# A nanobody against a Labilithrix luteola reductase

The surface covered by the nanobody was a largely acidic patch of helix, loop and strand on cytochrome P-450:NADPH-P-450 reductase from Labilithrix luteola, possibly just one domain of that protein. Nothing here was measured: every structure and every effect on binding is a prediction.

Target sequence: MERWREVPSSCDGFVMTRAAIKHAEDRLREAVLLGSKNDTSALEGMFHERLLCTLPDGRILRADDVLDEYRTGRHRVTHCEPRELVIELHEHTAIANVRVNLRGESGGQPFSGTYRHTRTYVREGGEWLIAADHATELRD

Starting nanobody: QVQLVESGGALVQPGGSLRLSCAASGFTISIYTSRWYRQAPGKEREWVAGMDAYDGEKSYEDSVKGRFTISRDDARNTVYLQMNSLKPEDTAVYYCNVKRVRQYWGQGTQVTVSS

Numbering runs sequentially along each chain and follows no antibody scheme.

At the start, the binder's R35 in CDR1 paired with target E127, and framework W47 lay against the target's G125–G126 turn. In CDR2, D52 and Y54 met target R27. CDR3, from K99 to Q103, ran past target E44, F47, E49, D64, E124 and L129. Each variant was compared with its parent, the best design up to that point.

## K99I

For the K99I variant, predicted affinity fell sharply. In CDR3, K99 had hydrogen-bonded to the backbone of target F47 and rested against target L129. With isoleucine, no reliable binding mode emerged, probably because a short, branched hydrocarbon can neither reach that backbone nor donate a hydrogen bond.

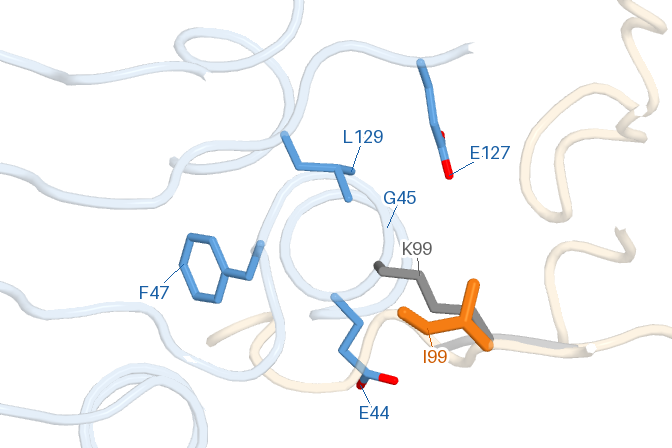
K99I overlaid on the parent's pose, with the old side chain gray, the new one orange, and target E44, G45, F47, E127 and L129 blue. These views use one predicted model apiece and draw its polar contacts as dashes; the text goes by what most predictions agree on, which may be fewer bonds.

## S59T

My guess from the modelling was that S59T left binding unchanged. Serine at this CDR2 position only grazed target G126, and threonine did the same, its extra methyl apparently finding nothing to do. The starting design remained the parent.

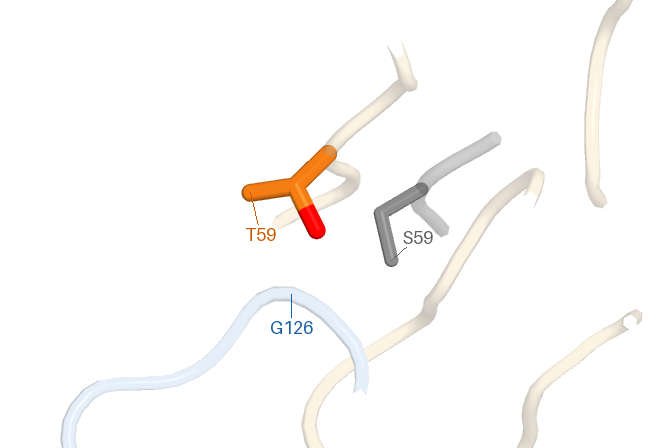
S59T beside target G126.

## R35K, Y54V and R100L

Between R35K/Y54V/R100L and the parent, the predicted advantage lay heavily with the parent. R35 and R100 had formed salt bridges with target E127 and E44, while Y54 had covered target R27, L34 and A42. The variant could not be placed convincingly, and with all three CDRs altered, no single change could be blamed.

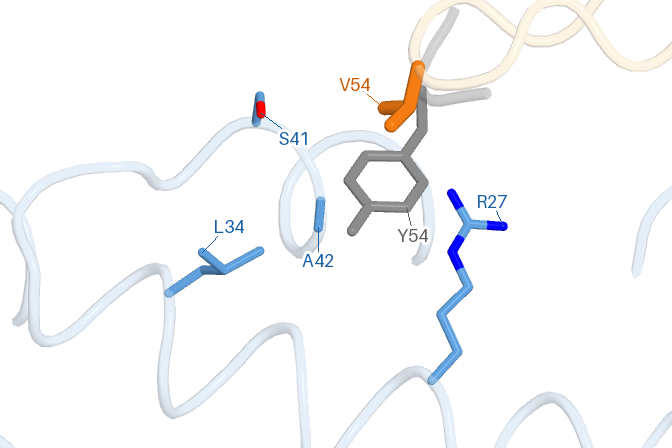
Y54V overlaid on the parent's pose, near target R27, L34, S41 and A42.

## T33G, R100P and R102Q

Checked in silico, T33G/R100P/R102Q looked like a severe downgrade, with no dependable complex. T33 in CDR1 had only brushed target E127, but the CDR3 arginines had paired with target E44 and D64. Removing both charges opposite an acidic surface was plausibly costly, and proline may also have distorted the loop.

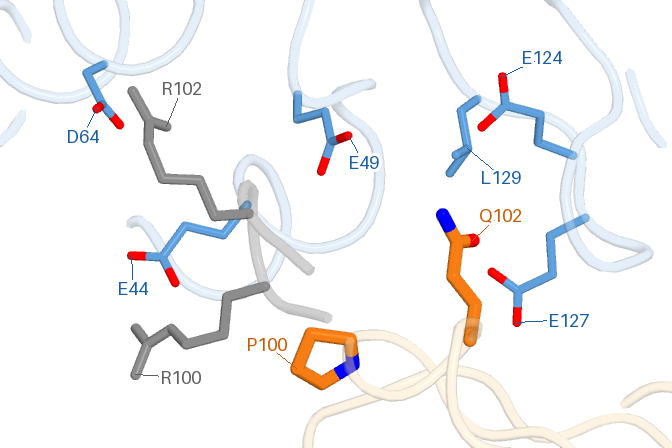
R100P and R102Q with target E44, E49, D64, E124, E127 and L129.

## R35Y and R100D

In terms of predicted binding, R35Y/R100D made the nanobody far inferior to the parent, and its position on the target became uncertain. Neither replacement could reproduce the arginines' salt bridges to target E127 and E44. Aspartate would also have faced E44 with a repelling charge.

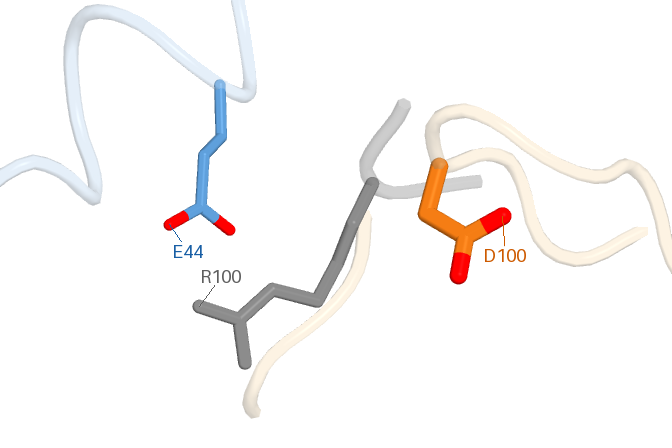
R100D overlaid on the parent's pose, opposite target E44.

## D52M and R100S

The computed call for D52M/R100S was that binding went down. M52 leaned on target R27, where aspartate had made a salt bridge, and S100 hardly reached target E44. The binder's V101 also lost E44, while its E57 picked up target H23 and paired with R27. The complex held, but those new contacts seemingly did not cover the losses.

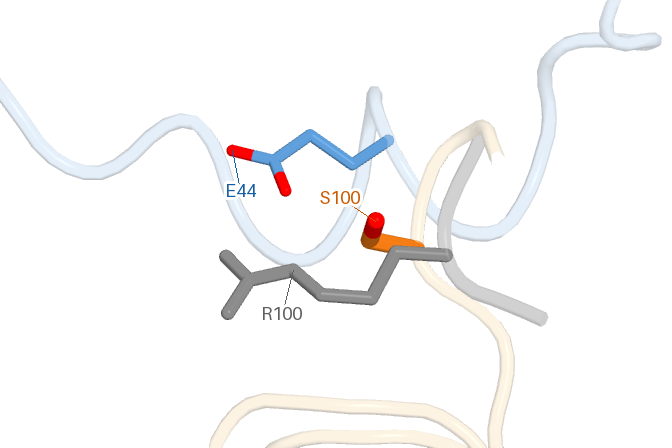
R100S beside target E44.

## R100G, V101L and Q103L

For the R100G/V101L/Q103L variant, modelled affinity declined. G100 only skimmed target E44 and G45. L101 kept target E49 but traded E44 for A63, and L103 gave up glutamine's hydrogen bonds to target E49 and E124. The nanobody settled differently, with new bonds from R35 and K99 to the target backbone, but stripping polar groups from CDR3 appeared to cost more.

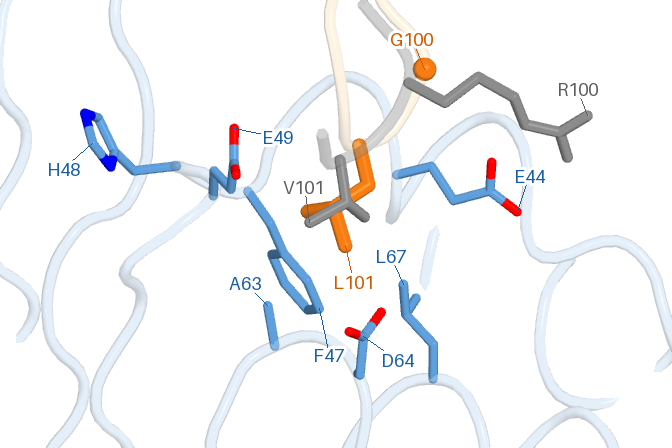
R100G and V101L among target E44, F47, H48, E49, A63, D64 and L67.

## R100I

My reading of the prediction was that R100I greatly weakened binding. This change stood alone, and replacing the arginine that paired with target E44 left no credible docking. Lost charge was probably only part of it, since the serine and glycine variants had still docked. A bulky, branched side chain may have been an additional burden.

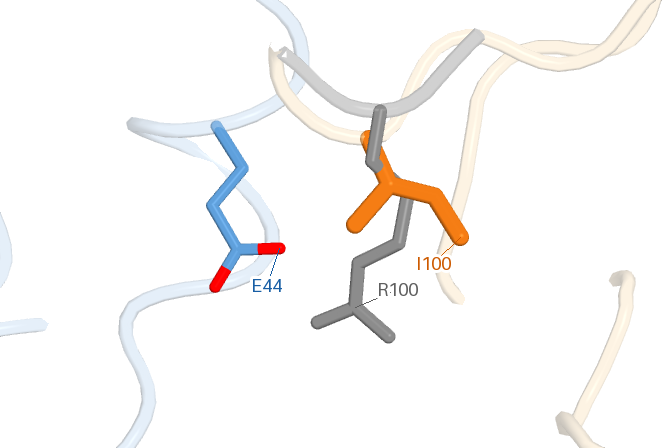
R100I opposite target E44.

## Y54A

Y54A against the parent was a predicted tie. Alanine gave up the ring's contacts with target R27, L34 and A42, and the binder's D52 lost its salt bridge to R27. The contacts did not explain why this cost so little, but this part of CDR2 seemed to contribute little in the starting design, which stayed the parent.

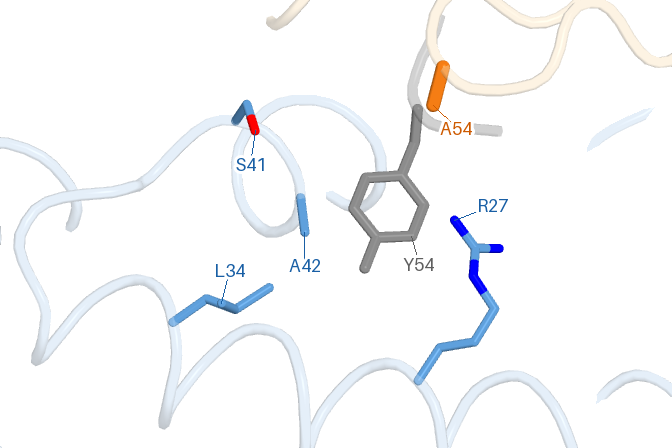
Y54A with target R27, L34, S41 and A42.

## K99R

In silico, K99R looked like an upgrade. Arginine kept lysine's contacts with target F47 and L129, and added a hydrogen bond to the target's G45 backbone and a salt bridge to its E127. The broad guanidinium group can serve several acceptors at once, which likely explained the gain, even as the binder's Y54 slipped off target L34. This variant became the parent.

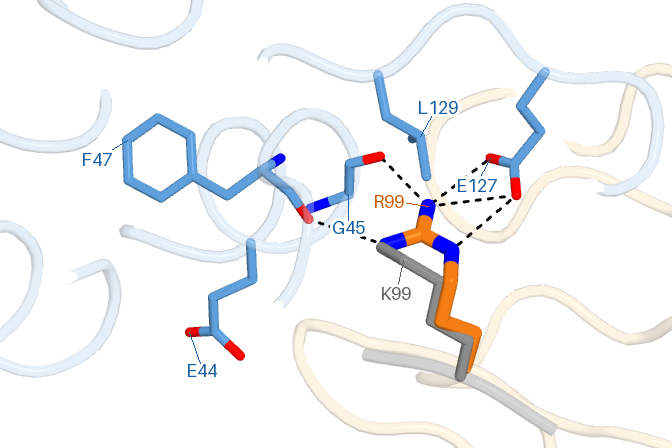
K99R among target E44, G45, F47, E127 and L129.

## D52N and Y54F

For binding, D52N/Y54F was expected to be on par with the parent. Asparagine gave up the salt bridge to target R27 but also removed a negative charge near target E127, effects that may have cancelled. F54 touched target R27 and A42 just as tyrosine had, suggesting that the hydroxyl was dispensable. The pair was not kept.

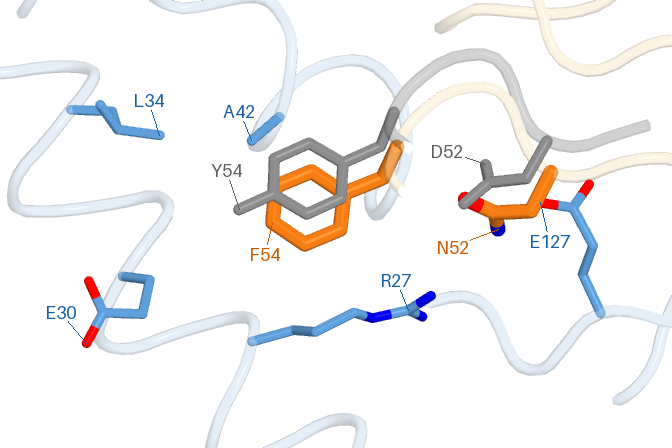
D52N and Y54F with target R27, E30, L34, A42 and E127.

## Y54W and R102Y

For Y54W/R102Y, the computed call was that binding went up. W54 kept target R27 and A42 and extended to E30. Y102 replaced the salt bridge to target D64 with a hydrogen bond and laid its ring against D64 and E49. The binder's V101 also gained a main-chain hydrogen bond with target E44. Broader contact may have helped at either position, and both changes entered the new parent.

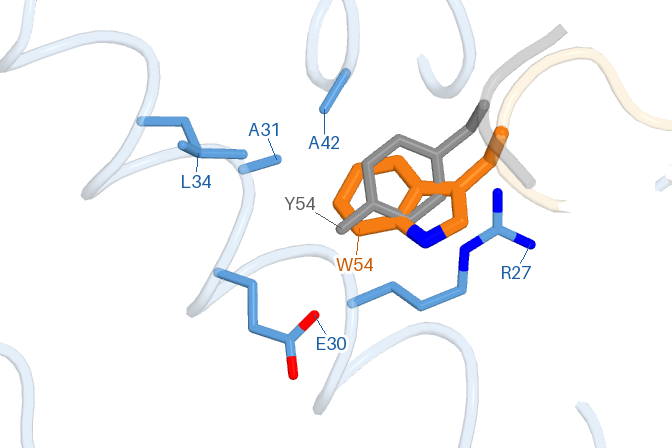
Y54W with target R27, E30, A31, L34 and A42.

## D52N, A53L and W54F

For the D52N/A53L/W54F variant, predicted affinity improved. N52 again only brushed target R27 and E127, while L53 reached target G45, where alanine had made no lasting contact. F54 left target E30 but added G45 and M46 to R27 and A42.

Glycine leaves a helix surface open to close nonpolar contact, which may have suited both leucine and phenylalanine. Since N52 with F54 had earlier been neutral, I suspected L53, but it was never tested alone. All three changes were carried forward.

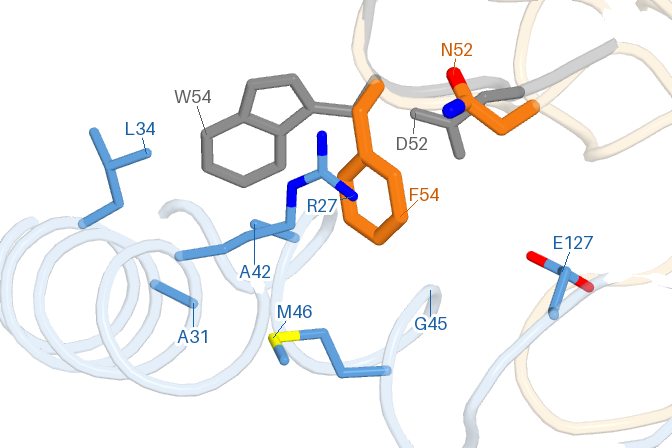
D52N and W54F with target R27, A31, L34, A42, G45, M46 and E127.

## L53Y and V101E

I took the modelling to mean that L53Y/V101E weakened binding drastically. Y53 stayed on target G45 and hydrogen-bonded to the target's S41 backbone. E101 found a salt bridge to target R71, but sat near the negative E44 and D64 and lost valine's main-chain bond to E44 and contact with E49.

The nanobody moved, separating its T33, F54 and R99 from target E127, M46 and F47, respectively. Repulsion was the likelier cause, though the larger residue at 53 could have contributed.

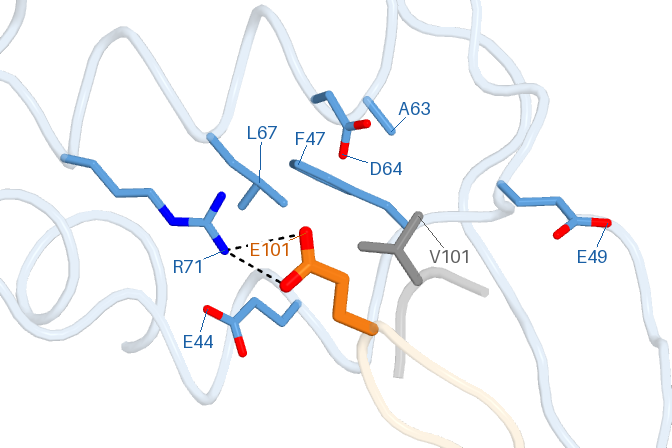
V101E among target E44, F47, E49, A63, D64, L67 and R71.

## I29V, R99K and Y102R

Set against the parent, I29V/R99K/Y102R came out as a predicted draw. Neither residue at CDR1 position 29 engaged the target. K99 lost target E127 but held L129 and the G45 and F47 backbone, and R102 restored the salt bridge to target D64. The binder's Q103 regained target E124, while its V101 lost the main-chain bond to E44 and its R35 eased off G125.

Undoing two earlier changes thus cost little, perhaps because the remodelled CDR2 now shared the load. The parent was retained.

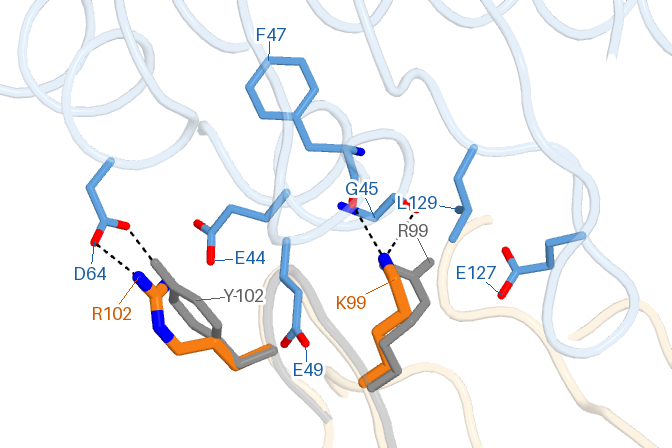
R99K and Y102R with target E44, G45, F47, E49, D64, E127 and L129.

## F54L

Evaluated computationally, F54L looked like a downgrade. Leucine kept target R27 and A42 but not G45 or M46, and the binder's V101 lost its main-chain bond to target E44. New links from N52 to target E127 and from D55 to target R27 did not compensate. Unlike the starting tyrosine, this ring seemed to matter, possibly because it reached G45 and M46.

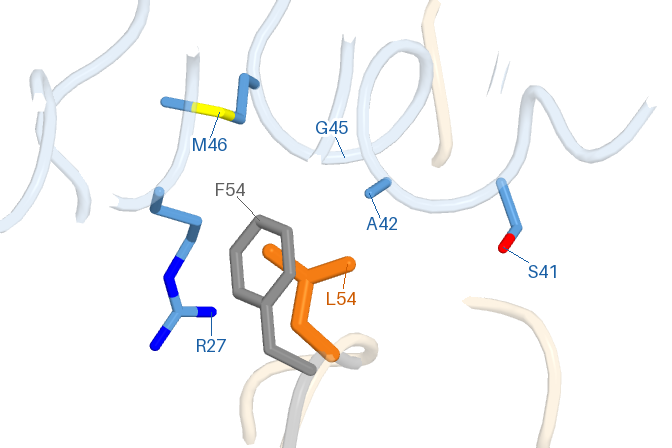
F54L with target R27, S41, A42, G45 and M46.

## R100I in the later parent

In predicted binding, R100I left the nanobody far behind its parent. Arginine had both lain along target E44 and paired with its carboxylate, and isoleucine again gave no trustworthy complex. The gains elsewhere had apparently not made this position any more forgiving.

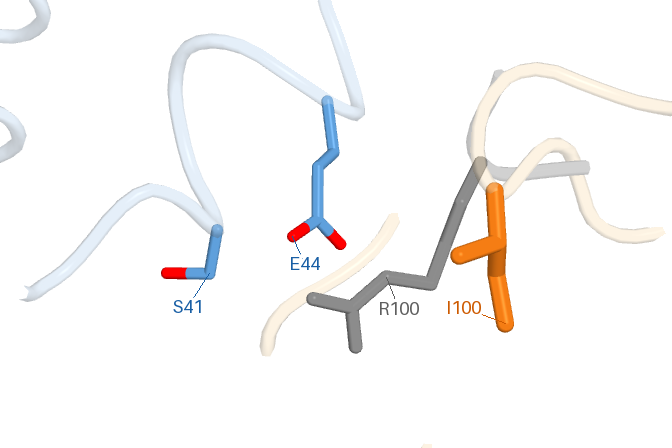
R100I with target S41 and E44.

## R99V

The computed verdict on R99V was that binding dropped steeply, with no well-defined complex. Valine could not supply arginine's hydrogen bonds to the target's G45 and F47 backbone or its salt bridge to E127. Lysine had been tolerated and isoleucine had not, so the site appeared to need a long side chain ending in a positively charged donor.

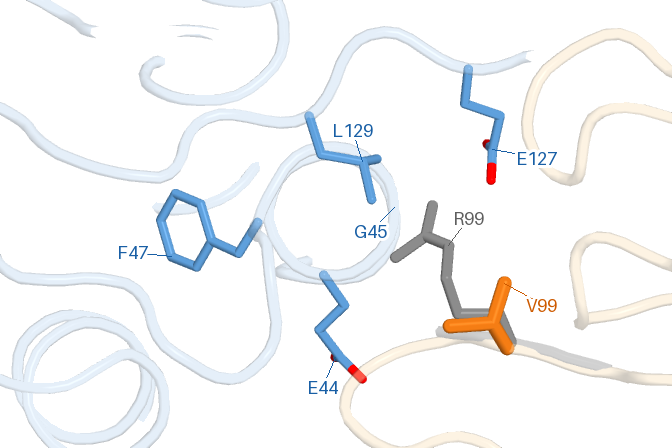
R99V overlaid on the parent's pose, among target E44, G45, F47, E127 and L129.

## The best design and what the target wants

The best design carried D52N, A53L, Y54F, K99R and R102Y. It was predicted to bind far better than the start, with a confidently modelled interface.

Final sequence: QVQLVESGGALVQPGGSLRLSCAASGFTISIYTSRWYRQAPGKEREWVAGMNLFDGEKSYEDSVKGRFTISRDDARNTVYLQMNSLKPEDTAVYYCNVRRVYQYWGQGTQVTVSS

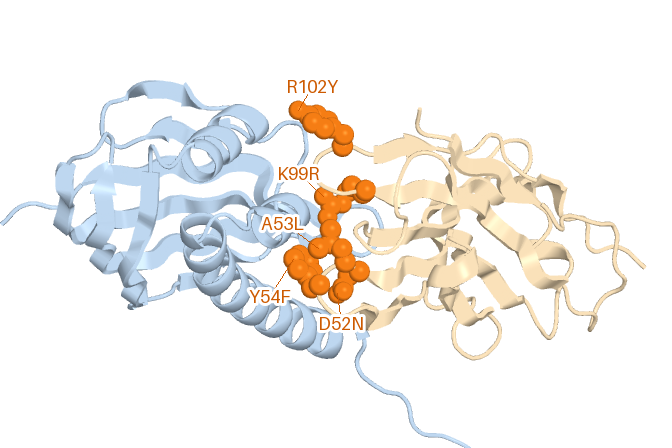
The final complex, with the target pale blue, the binder pale orange and side chains that differ from the start as orange spheres.

The predictions favored long, basic side chains at binder positions 99 and 100. Arginine at 99 reached the target's G45 and F47 backbone, L129 and E127, with lysine a workable alternative. Arginine at 100 paired with target E44, and every variant lacking it fared worse. Valine at 101 fitted against target E44 and E49, while either tyrosine or arginine at 102 served target D64.

In CDR2, the models favored leucine at 53 together with phenylalanine at 54, covering target G45, A42, M46 and R27, and needed no charge at 52. The binder's T33, R35 and W47 held the target's G125–E127 stretch, though none was changed alone.

The clearest things to avoid, on these predictions, were branched hydrophobic residues at 99 or 100, and shrinking F54 to leucine once it reached target G45 and M46. Acidic residues at 100 or 101 also looked unfavorable beside the target's carboxylates, although that evidence came only from combined changes.